Engineer: The target is the Suppressor of fused-like domain-containing protein from Corynebacterium, and the binder is a 65-residue minibinder.
Target sequence: MDNIAGQEFNPDDLVASRFTPVLGEDYWVYHEILGLDGQPVHIYCWRPTEERPLWTLVTSGMSWHKMEMPQGREDFDRIELIMTLPGDWPLDEVTSSANEGREGISWPLDLLKMTARLPRSTNSWLSYGSSSQWGESLEETYPGSDFSGFVLGGAVSLDTEFDLLKTQFGGETVHFLGLFPLYAQEIEAYLAGVEVLDLLYEAGFAEGVHPGRPPVA
Starting binder: GIELDIYDEEDLEEAIEIILEAWEEDPEEEVTLYVYDEDGNLIDEIELKKPEDLIGLKIMVPPKR

Computed backbone of the complex, before any changes:
């Protein structure tokens, strides 16, 4: 008799199984050893290739937390985050002991981990279209970056067609939301009702960091 | 003290188990983690002196060669 004690839900196994067939096995993992407020959140960092000259960063562990979703969004209660960096981003220089003064290199990792903890630490939810700002003032950028916040949307860097990046694992569905860092004026536009995410897509930007990207709003 | 070499994610997972077990027996056991890149160069040295040092600790682990 086969022991099909099926895969219990586990974000690390889920992320590895979902992305390894597409991105390969050439990745680093930015581990969190012991989380302050629950299960650790890690970041898988797939290295650039000739075919895909981008780092691809995926959180693993945000989806341990099942968010309390509004009516009509119940199927989106477990998420992870994804973003890309330019392939020449010096991510190899990130270490636990040498990150002080290197926020210009490590900030995407730190932003991903901080954002991944928002639902559990604030008893809130994040989904497609959600936005947040870093500080109480839009002039406050995320340390090491020029960005004051983000918006979440469908990830488009892995596929030329827009669709929902997701997977089922251990009886649960997890959606992978693209993180789009935003300048202060883009956040102002978002709050004024501008469809900033649509403008980003129309301008050809995917989730993550694009060198020299001008504000789209 | 305990000294542990980390070359990949599996080494890290084993090291954490060893550390936590050691601290159950002696919470003041001193631990040093040595992290290496895919070429075998030392890229990080992390001293841990008590269980609270694990809270918020983040370690970049290179891929297995």
């Amino acid at each position: 008799m086969d022991n099909i004690a099926g895969q219990e839900f586990n974000p690390d196994d889920l992320v590895a199984s979902r992305f390894t067939p597409v991105l390969g096995e050439d990745y680093w993992v930015y581990h969190e050893i012991l989380g302050l407020d629950g299960q650790p959140v890690h970041i898988y960092c797939w290295r650039p290739t000739e075919e895909r000259p981008l780092w691809t960063l995926v959180t693993s562990g945000m989806s341990w937390h099942k968010m309390e979703m509004p009516q009509g969004r119940e199927d989106f209660d477990r998420i992870e985050l994804i973003m890309t960096l330019p392939g020449d981003w010096p991510l190899d220089e990130v270490t636990s002991s040498a990150n002080e003064g290197r926020e210009g290199i490590s900030w995407p990792l730190d932003l991903l981990k901080m954002t991944a903890r928002l639902p559990r630490s604030t008893n809130s939810w994040l989904s497609y279209g959600s936005s947040s700002q870093w500080g109480e003032s839009l002039e406050e950028t995320y340390p090491g970056s020029d960005f004051s916040g983000f918006v979440l949307g469908g990830a488009v860097s892995l596929d030329t067609e827009f669709d929902l990046l997701k997977t089922q694992f251990g009886g649960e569905t997890v959606h992978f939301l693209g993180l789009f860092p935003l300048y202060a004026q883009e956040i102002e536009a978002y709050l004024a009702g501008v469809e900033v995410l649509d403008l980003l897509y129309e301008a050809g930007f995917a989730e993550g960091v694009h060198p020299g990207r001008p504000p789209v709003a | 003290g305990i000294e542990l070499d980390i070359y990949d994610e599996e080494d890290l997972e084993e090291a954490i188990e060893i550390i936590l077990e050691a601290w159950e027996e002696d919470p003041e056991e001193e631990v040093t983690l040595y992290v290496y890149d895919e070429d075998g160069n030392l890229i990080d040295e992390i001293e841990l002196k008590k269980p609270e040092d694990l809270i918020g600790l983040k370690i970049m682990v290179p891929p297995k060669r």
Every structure here is modelled, and every change in binding is a model's score of those predicted interfaces, not a laboratory measurement. The first round makes one replacement, L57->G, in the binder's loop just before its fourth strand. What happens?

Analyst: Predicted affinity falls, so the starting design stays the current lead. L57 rests against the target's I33 and pairs with it backbone to backbone. With G57, the model no longer places this residue confidently. Glycine has no side chain to cover I33 and is more flexible, which probably costs both contacts.

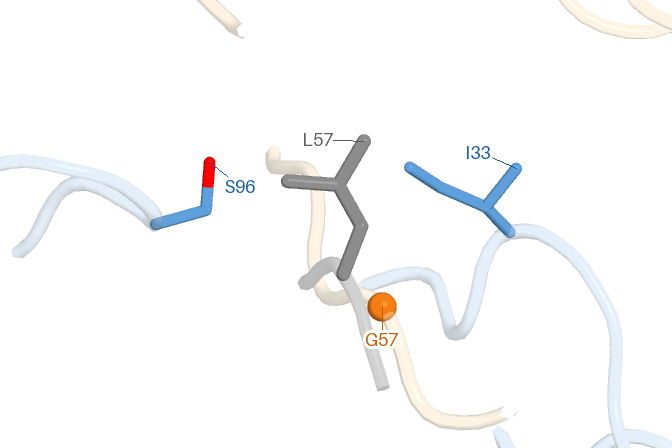
Binder replacement L57->G beside the target's I33 and S96, with the old side chain in gray, the new one in orange and the target's residues in blue. Only one of the repeated predictions is pictured each time, with dashes for its possible hydrogen bonds; the text counts only contacts that most of the models share.

Engineer: The next round pairs two replacements: E38->T, in the loop before the third strand, and L54->I, in the loop leading to the fourth. How does the pair do?

Analyst: Predicted binding is essentially unchanged, and the pair is not carried forward. E38 only grazes the target's W28, and T38 finds no lasting partner. I54 still covers the target's I33 and L34, but the backbone hydrogen bond that L54 shares with L34 is gone, as is the contact between the binder's I55 and the target's L36. Leucine and isoleucine are similarly greasy, which may be why so little changes, though the pair can't be separated here.

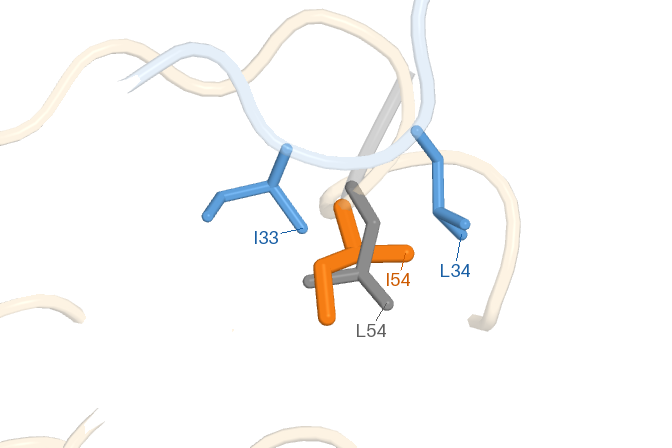
Binder replacement L54->I beside the target's I33 and L34.

Engineer: Now E38->D alone, again on the starting design. Does a shorter acid matter?

Analyst: Hardly: the model sees no real change in binding, and the current lead stands. Both E38 and D38 just brush the target's W28. The charge is the same and the contact is marginal either way, so there is probably little here to gain or lose.

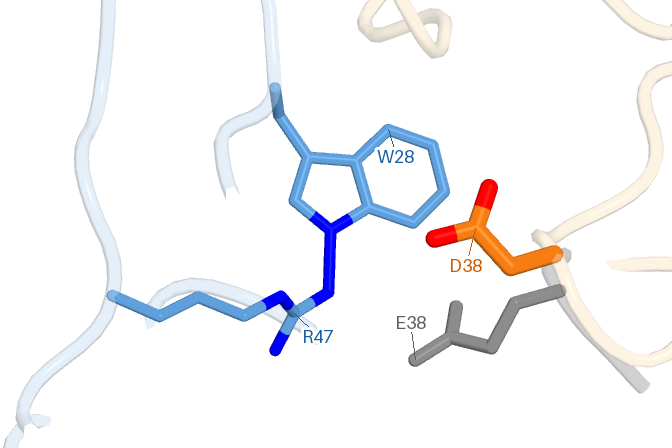
Binder replacement E38->D near the target's W28 and R47.

Engineer: And E38->Q, which keeps the length but drops the charge?

Analyst: Predicted affinity holds level once more, and E38 stays. Q38 leaves W28 and lightly touches the target's D26 instead, while the binder's D44 loses a hydrogen bond to the target's S96. Neither shift registers in the prediction, perhaps because residue 38 sits at the margin of the contact.

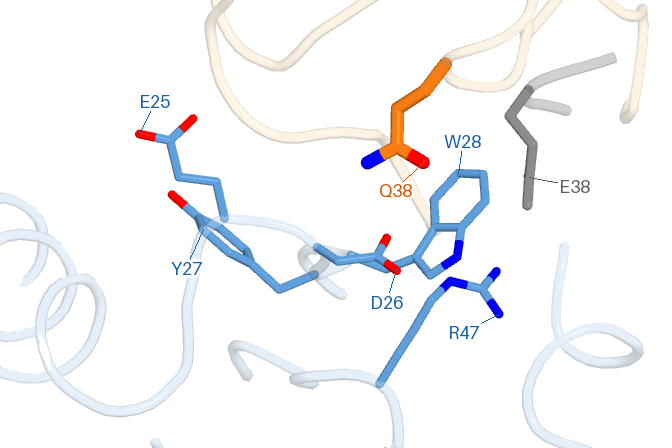
Binder replacement E38->Q near the target's E25, D26, Y27, W28 and R47.

Engineer: This round changes two places at once: E9->N in the first helix and I59->A in the fourth strand. What is the result?

Analyst: Together they are predicted to diminish binding, so both are dropped. E9 rests on the target's H31. I59 pairs with H31 through the backbone and covers I33 with its side chain. Neither N9 nor A59 gets a confident placement. Alanine is much smaller than isoleucine and would cover less of I33, but this round can't say how much of the loss belongs to either replacement.

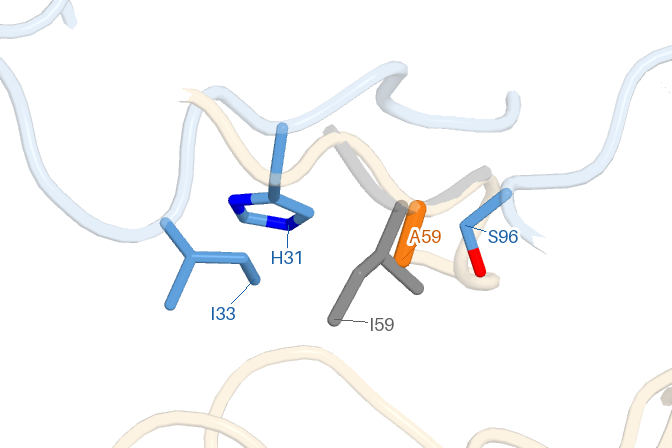
Binder replacement I59->A near the target's H31, I33 and S96.

Engineer: Then I59->P on its own, still in the starting design?

Analyst: The model expects weaker binding, and I59 is kept. The backbone pairing with the target's H31 and the cover over I33 both disappear from the confident contacts. Proline's rigid ring is a poor fit for a paired strand, which likely explains the loss.

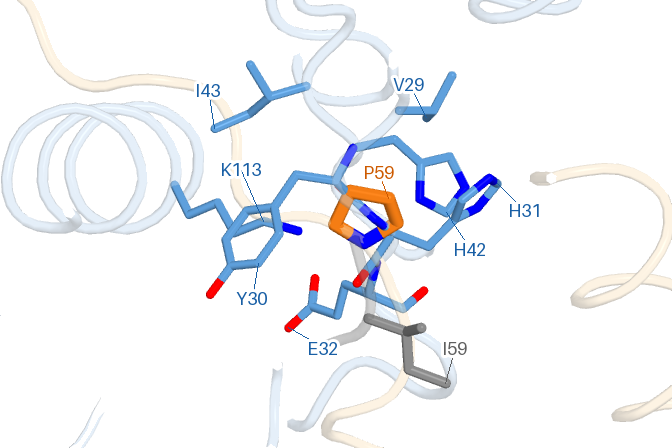
Binder replacement I59->P laid onto the earlier design's pose, near the target's V29, Y30, H31, E32, H42, I43 and K113.

Engineer: Another pair: I46->P in the third strand and V61->L near the end of the fourth. Where does predicted binding go?

Analyst: Nowhere much; the score is about level, and the current lead is still the starting design. I46 sits against the target's S96, which P46 merely grazes. L61 keeps V61's backbone pairing with the target's V29 and its contact with H31. Elsewhere, the binder's M60 loses touch with V94. The largely preserved contacts at residue 61 fit a flat result, but the two effects can't be told apart.

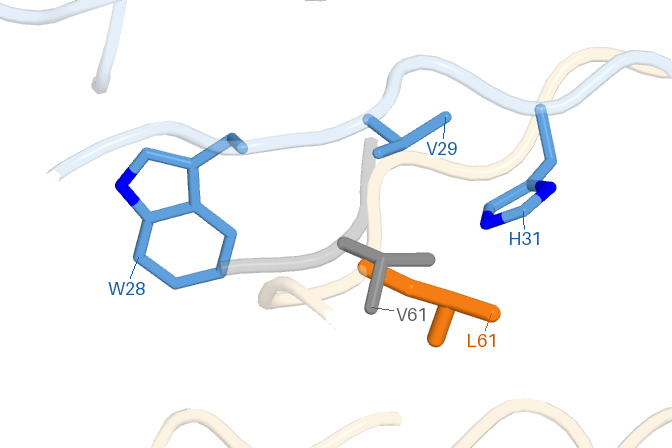
Binder replacement V61->L beside the target's W28, V29 and H31.

Engineer: Back to residue 54, with L54->W. What does a large aromatic do there?

Analyst: It leaves predicted affinity about where it was, so L54 remains. The contacts, though, are rearranged. The whole pose shifts, and W54 leaves the target's I33 and L34 for Y30, S97, L109 and K113, with hydrogen bonds to S97 and D110. In exchange, the binder's G56 loses its backbone bond to L34, I55 its contact with L36, and M60 its contact with V94. The new contacts seem roughly to pay for the old ones.

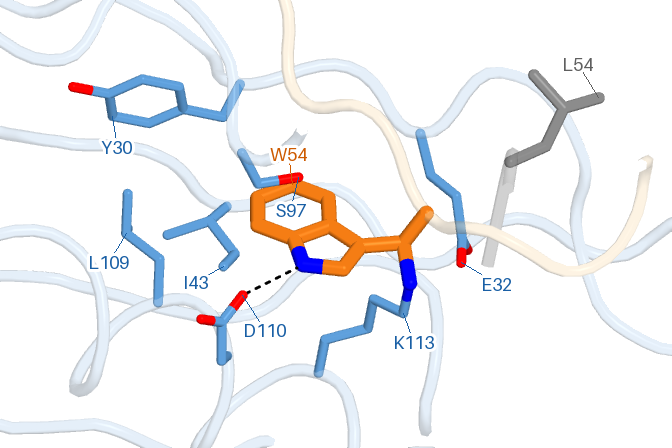
Binder replacement L54->W, with the old binder laid onto the new pose, near the target's Y30, E32, I43, S97, L109, D110 and K113.

Engineer: Two replacements in the fourth strand now, K58->Q and M60->K. How do they fare together?

Analyst: Predicted affinity rises, and the design carrying Q58 and K60 becomes the current lead. M60 leans on the target's W28, Y30 and V94. K60 keeps W28 and Y30, gives up V94, and forms a salt bridge with D92 as well as a hydrogen bond to its backbone. Q58 stays near K113 but trades Y30 for H31 and E32. Opposite charges at K60 and D92 are the likeliest help. Removing K58's positive charge beside K113 may contribute too, but the round doesn't separate them.

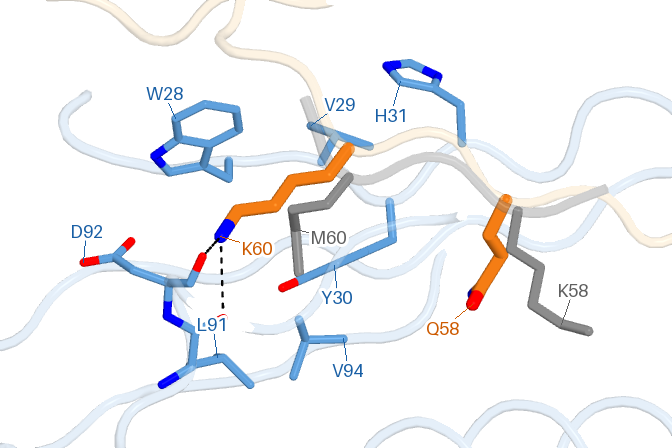
Binder replacements M60->K and K58->Q near the target's W28, V29, Y30, H31, L91, D92 and V94.

Engineer: On that new lead, the next round combines I59->P with K60->I. What does the model say?

Analyst: The pair is predicted to diminish binding sharply, and neither is kept. The pairing of I59 with the target's H31 is lost, along with its cover over I33, and so is K60's salt bridge with D92. Neither new residue is placed confidently. Isoleucine can't form a salt bridge, and proline already scores poorly at 59 alone, so both may contribute.

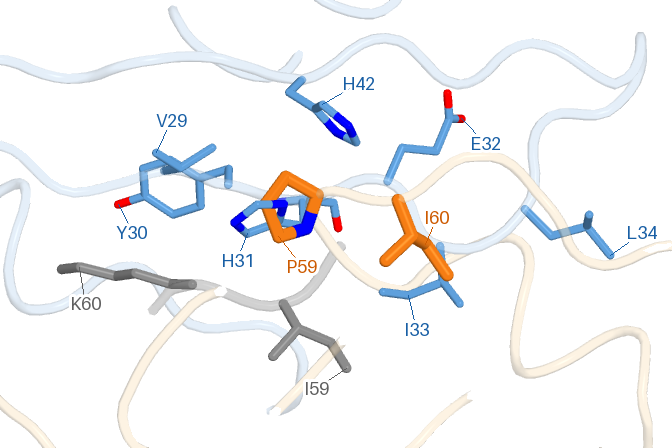
Binder replacements K60->I and I59->P laid onto the earlier design's pose, near the target's V29, Y30, H31, E32, I33, L34 and H42.

Engineer: L54->I returns, this time alone and on the current lead. Is the answer the same as before?

Analyst: Not quite: predicted affinity now falls, and L54 stays. I54 still touches the target's I33 and L34 but lacks the backbone bond with L34, and the binder's I55 loses its own contact with L34. Isoleucine's branch close to the backbone may suit this loop less well. The different background could explain why the earlier pair came out level.

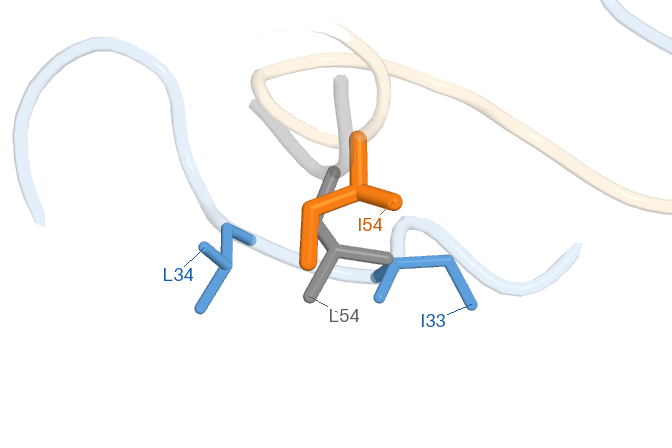
Binder replacement L54->I beside the target's I33 and L34, in the design carrying Q58 and K60.

Engineer: Next is P62->R, in the loop right after the fourth strand. What changes?

Analyst: It is predicted to boost binding by a large margin, and R62 joins Q58 and K60 in the current lead. P62 only rests on the target's W28. R62 keeps that contact and adds a salt bridge with D26 and a side-chain hydrogen bond to the backbone of Y27. The binder's E9 also reaches V29, and Q58 regains Y30. A long, positively charged side chain next to an acid is the plain inference.

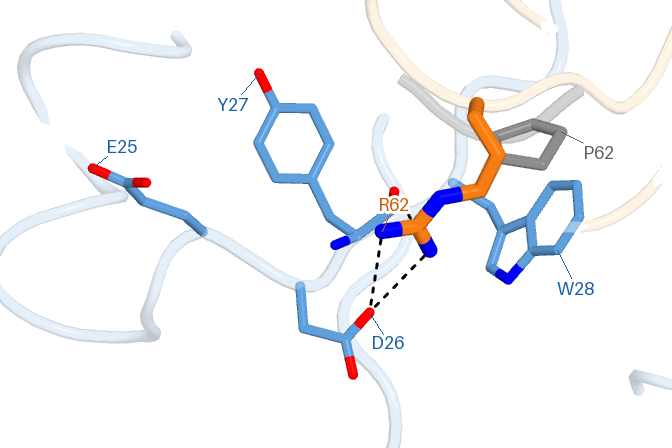
Binder replacement P62->R near the target's E25, D26, Y27 and W28.

Engineer: Its neighbor, then: P63->L. Does a greasier, more flexible residue suit that spot?

Analyst: Predicted binding drops steeply, so P63 is retained. L63 still sits on the target's Y27, as P63 does, and the binder's V61 even gains H31. But R62 loses its hydrogen bond to the backbone of Y27, and E9 loses V29. Perhaps the more flexible leucine holds R62 less well, though the contacts only partly account for so large a fall.

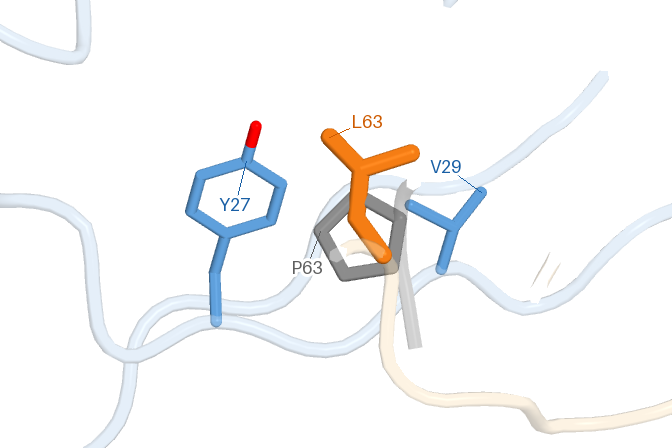
Binder replacement P63->L beside the target's Y27 and V29.

Engineer: D37->E now, in the loop before the third strand. One acid for a slightly longer one?

Analyst: The model predicts tighter binding, and E37 is carried forward. Both D37 and E37 sit against the target's W28, and the one listed gain is elsewhere, where the binder's P63 now touches V29. The longer side chain may cover W28 a little better, but the contacts don't really explain the improvement.

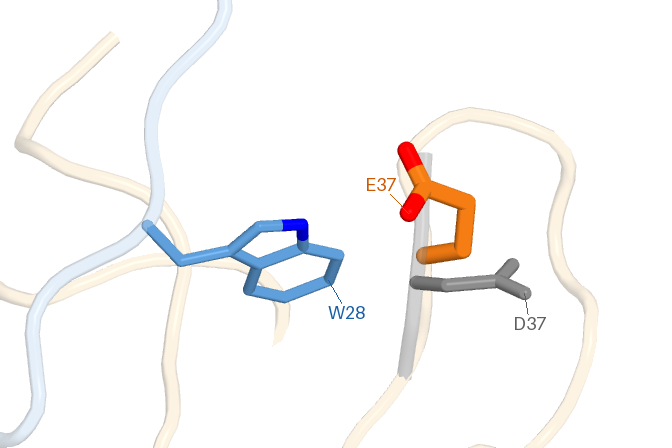
Binder replacement D37->E beside the target's W28.

Engineer: With E37 in place, V61->I in the fourth strand adds a single carbon. How does that land?

Analyst: Badly, by the prediction: affinity falls a long way, and V61 stays. I61 keeps the backbone pairing with the target's V29 and adds a contact with H31. Meanwhile the binder's E37 and I43 both lose W28. The extra bulk may disturb that neighboring cluster; V61->L came out level earlier, but in the starting design and alongside I46->P.

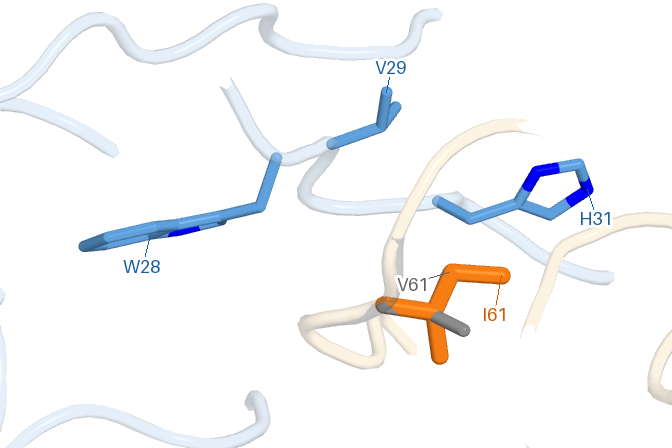
Binder replacement V61->I beside the target's W28, V29 and H31.

Engineer: And R62->P, which restores the starting residue in the current lead?

Analyst: Predicted affinity falls heavily, and R62 remains. P62 just skims the target's Y27 and W28, with the salt bridge to D26 and the bond to Y27's backbone gone. The binder's E9 loses V29, D44 loses a hydrogen bond to T95, and K60 loses its backbone pairing with T95, though K60 gains a bond to the backbone of D92. Proline has no charge to offer D26, which fits the loss and mirrors the earlier gain.

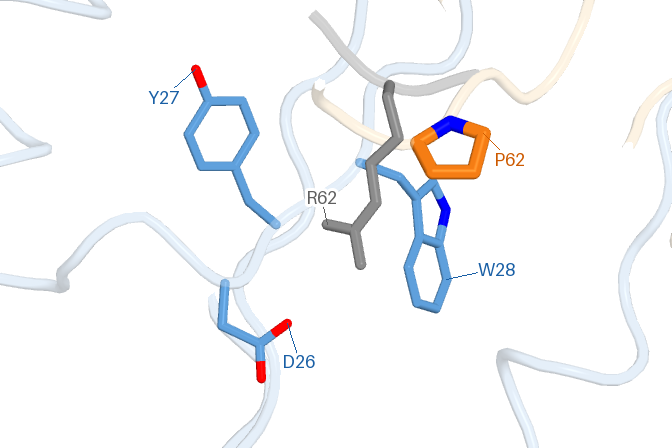
Binder replacement R62->P near the target's D26, Y27 and W28.

Engineer: So which design comes out on top?

Analyst: The one with D37->E, K58->Q, M60->K and P62->R, predicted to bind far better than the starting design.
Best design: GIELDIYDEEDLEEAIEIILEAWEEDPEEEVTLYVYEEDGNLIDEIELKKPEDLIGLQIKVRPKR

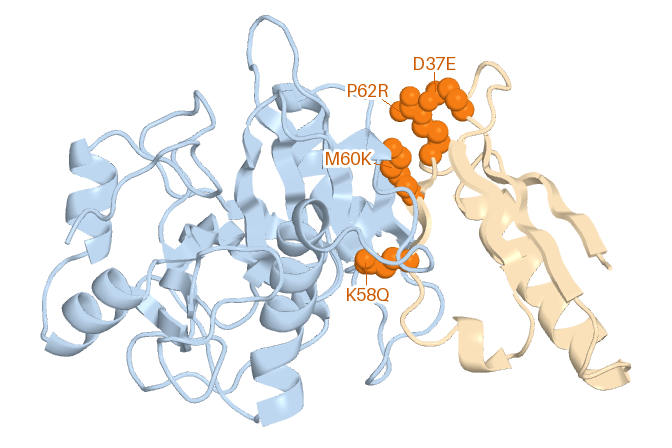
The whole complex of the best design, with the target in pale blue, the binder in pale orange and the side chains that differ from the start as orange spheres.

Engineer: What does this target want from a binder, then?

Analyst: The predictions favor a binder strand and its flanking loops laid along the target's W28 to L34, with charges placed at the edges. At 57 and 59 they favor greasy side chains that cover the target's I33 while the backbone pairs with I33 and H31. Glycine at 57 and proline at 59 each score worse alone. L54 is best left as leucine: isoleucine is level in a pair and worse alone, and tryptophan moves the pose without a gain.

The clearest single lesson is at 62, where arginine answers the target's D26, and both adding and removing it shift the prediction strongly. Lysine at 60 makes similar sense opposite D92, but it arrives with Q58, so the credit is shared. Next to these, the predictions favor keeping P63, and keeping V61 rather than isoleucine in the improved design.

Glutamate at 37, against W28, is favored over aspartate for reasons the contacts leave open, while residue 38 tolerates several polar choices with little effect. From the first helix, E9, L12 and I16 cover the target's V29, H31 and I33, but L12 and I16 are never varied and E9 only in a pair, so their worth is inferred from contacts alone.

What to avoid, on these predictions, is breaking the paired strand, stripping greasy cover from I33, or giving up the positive charges that face D26 and D92.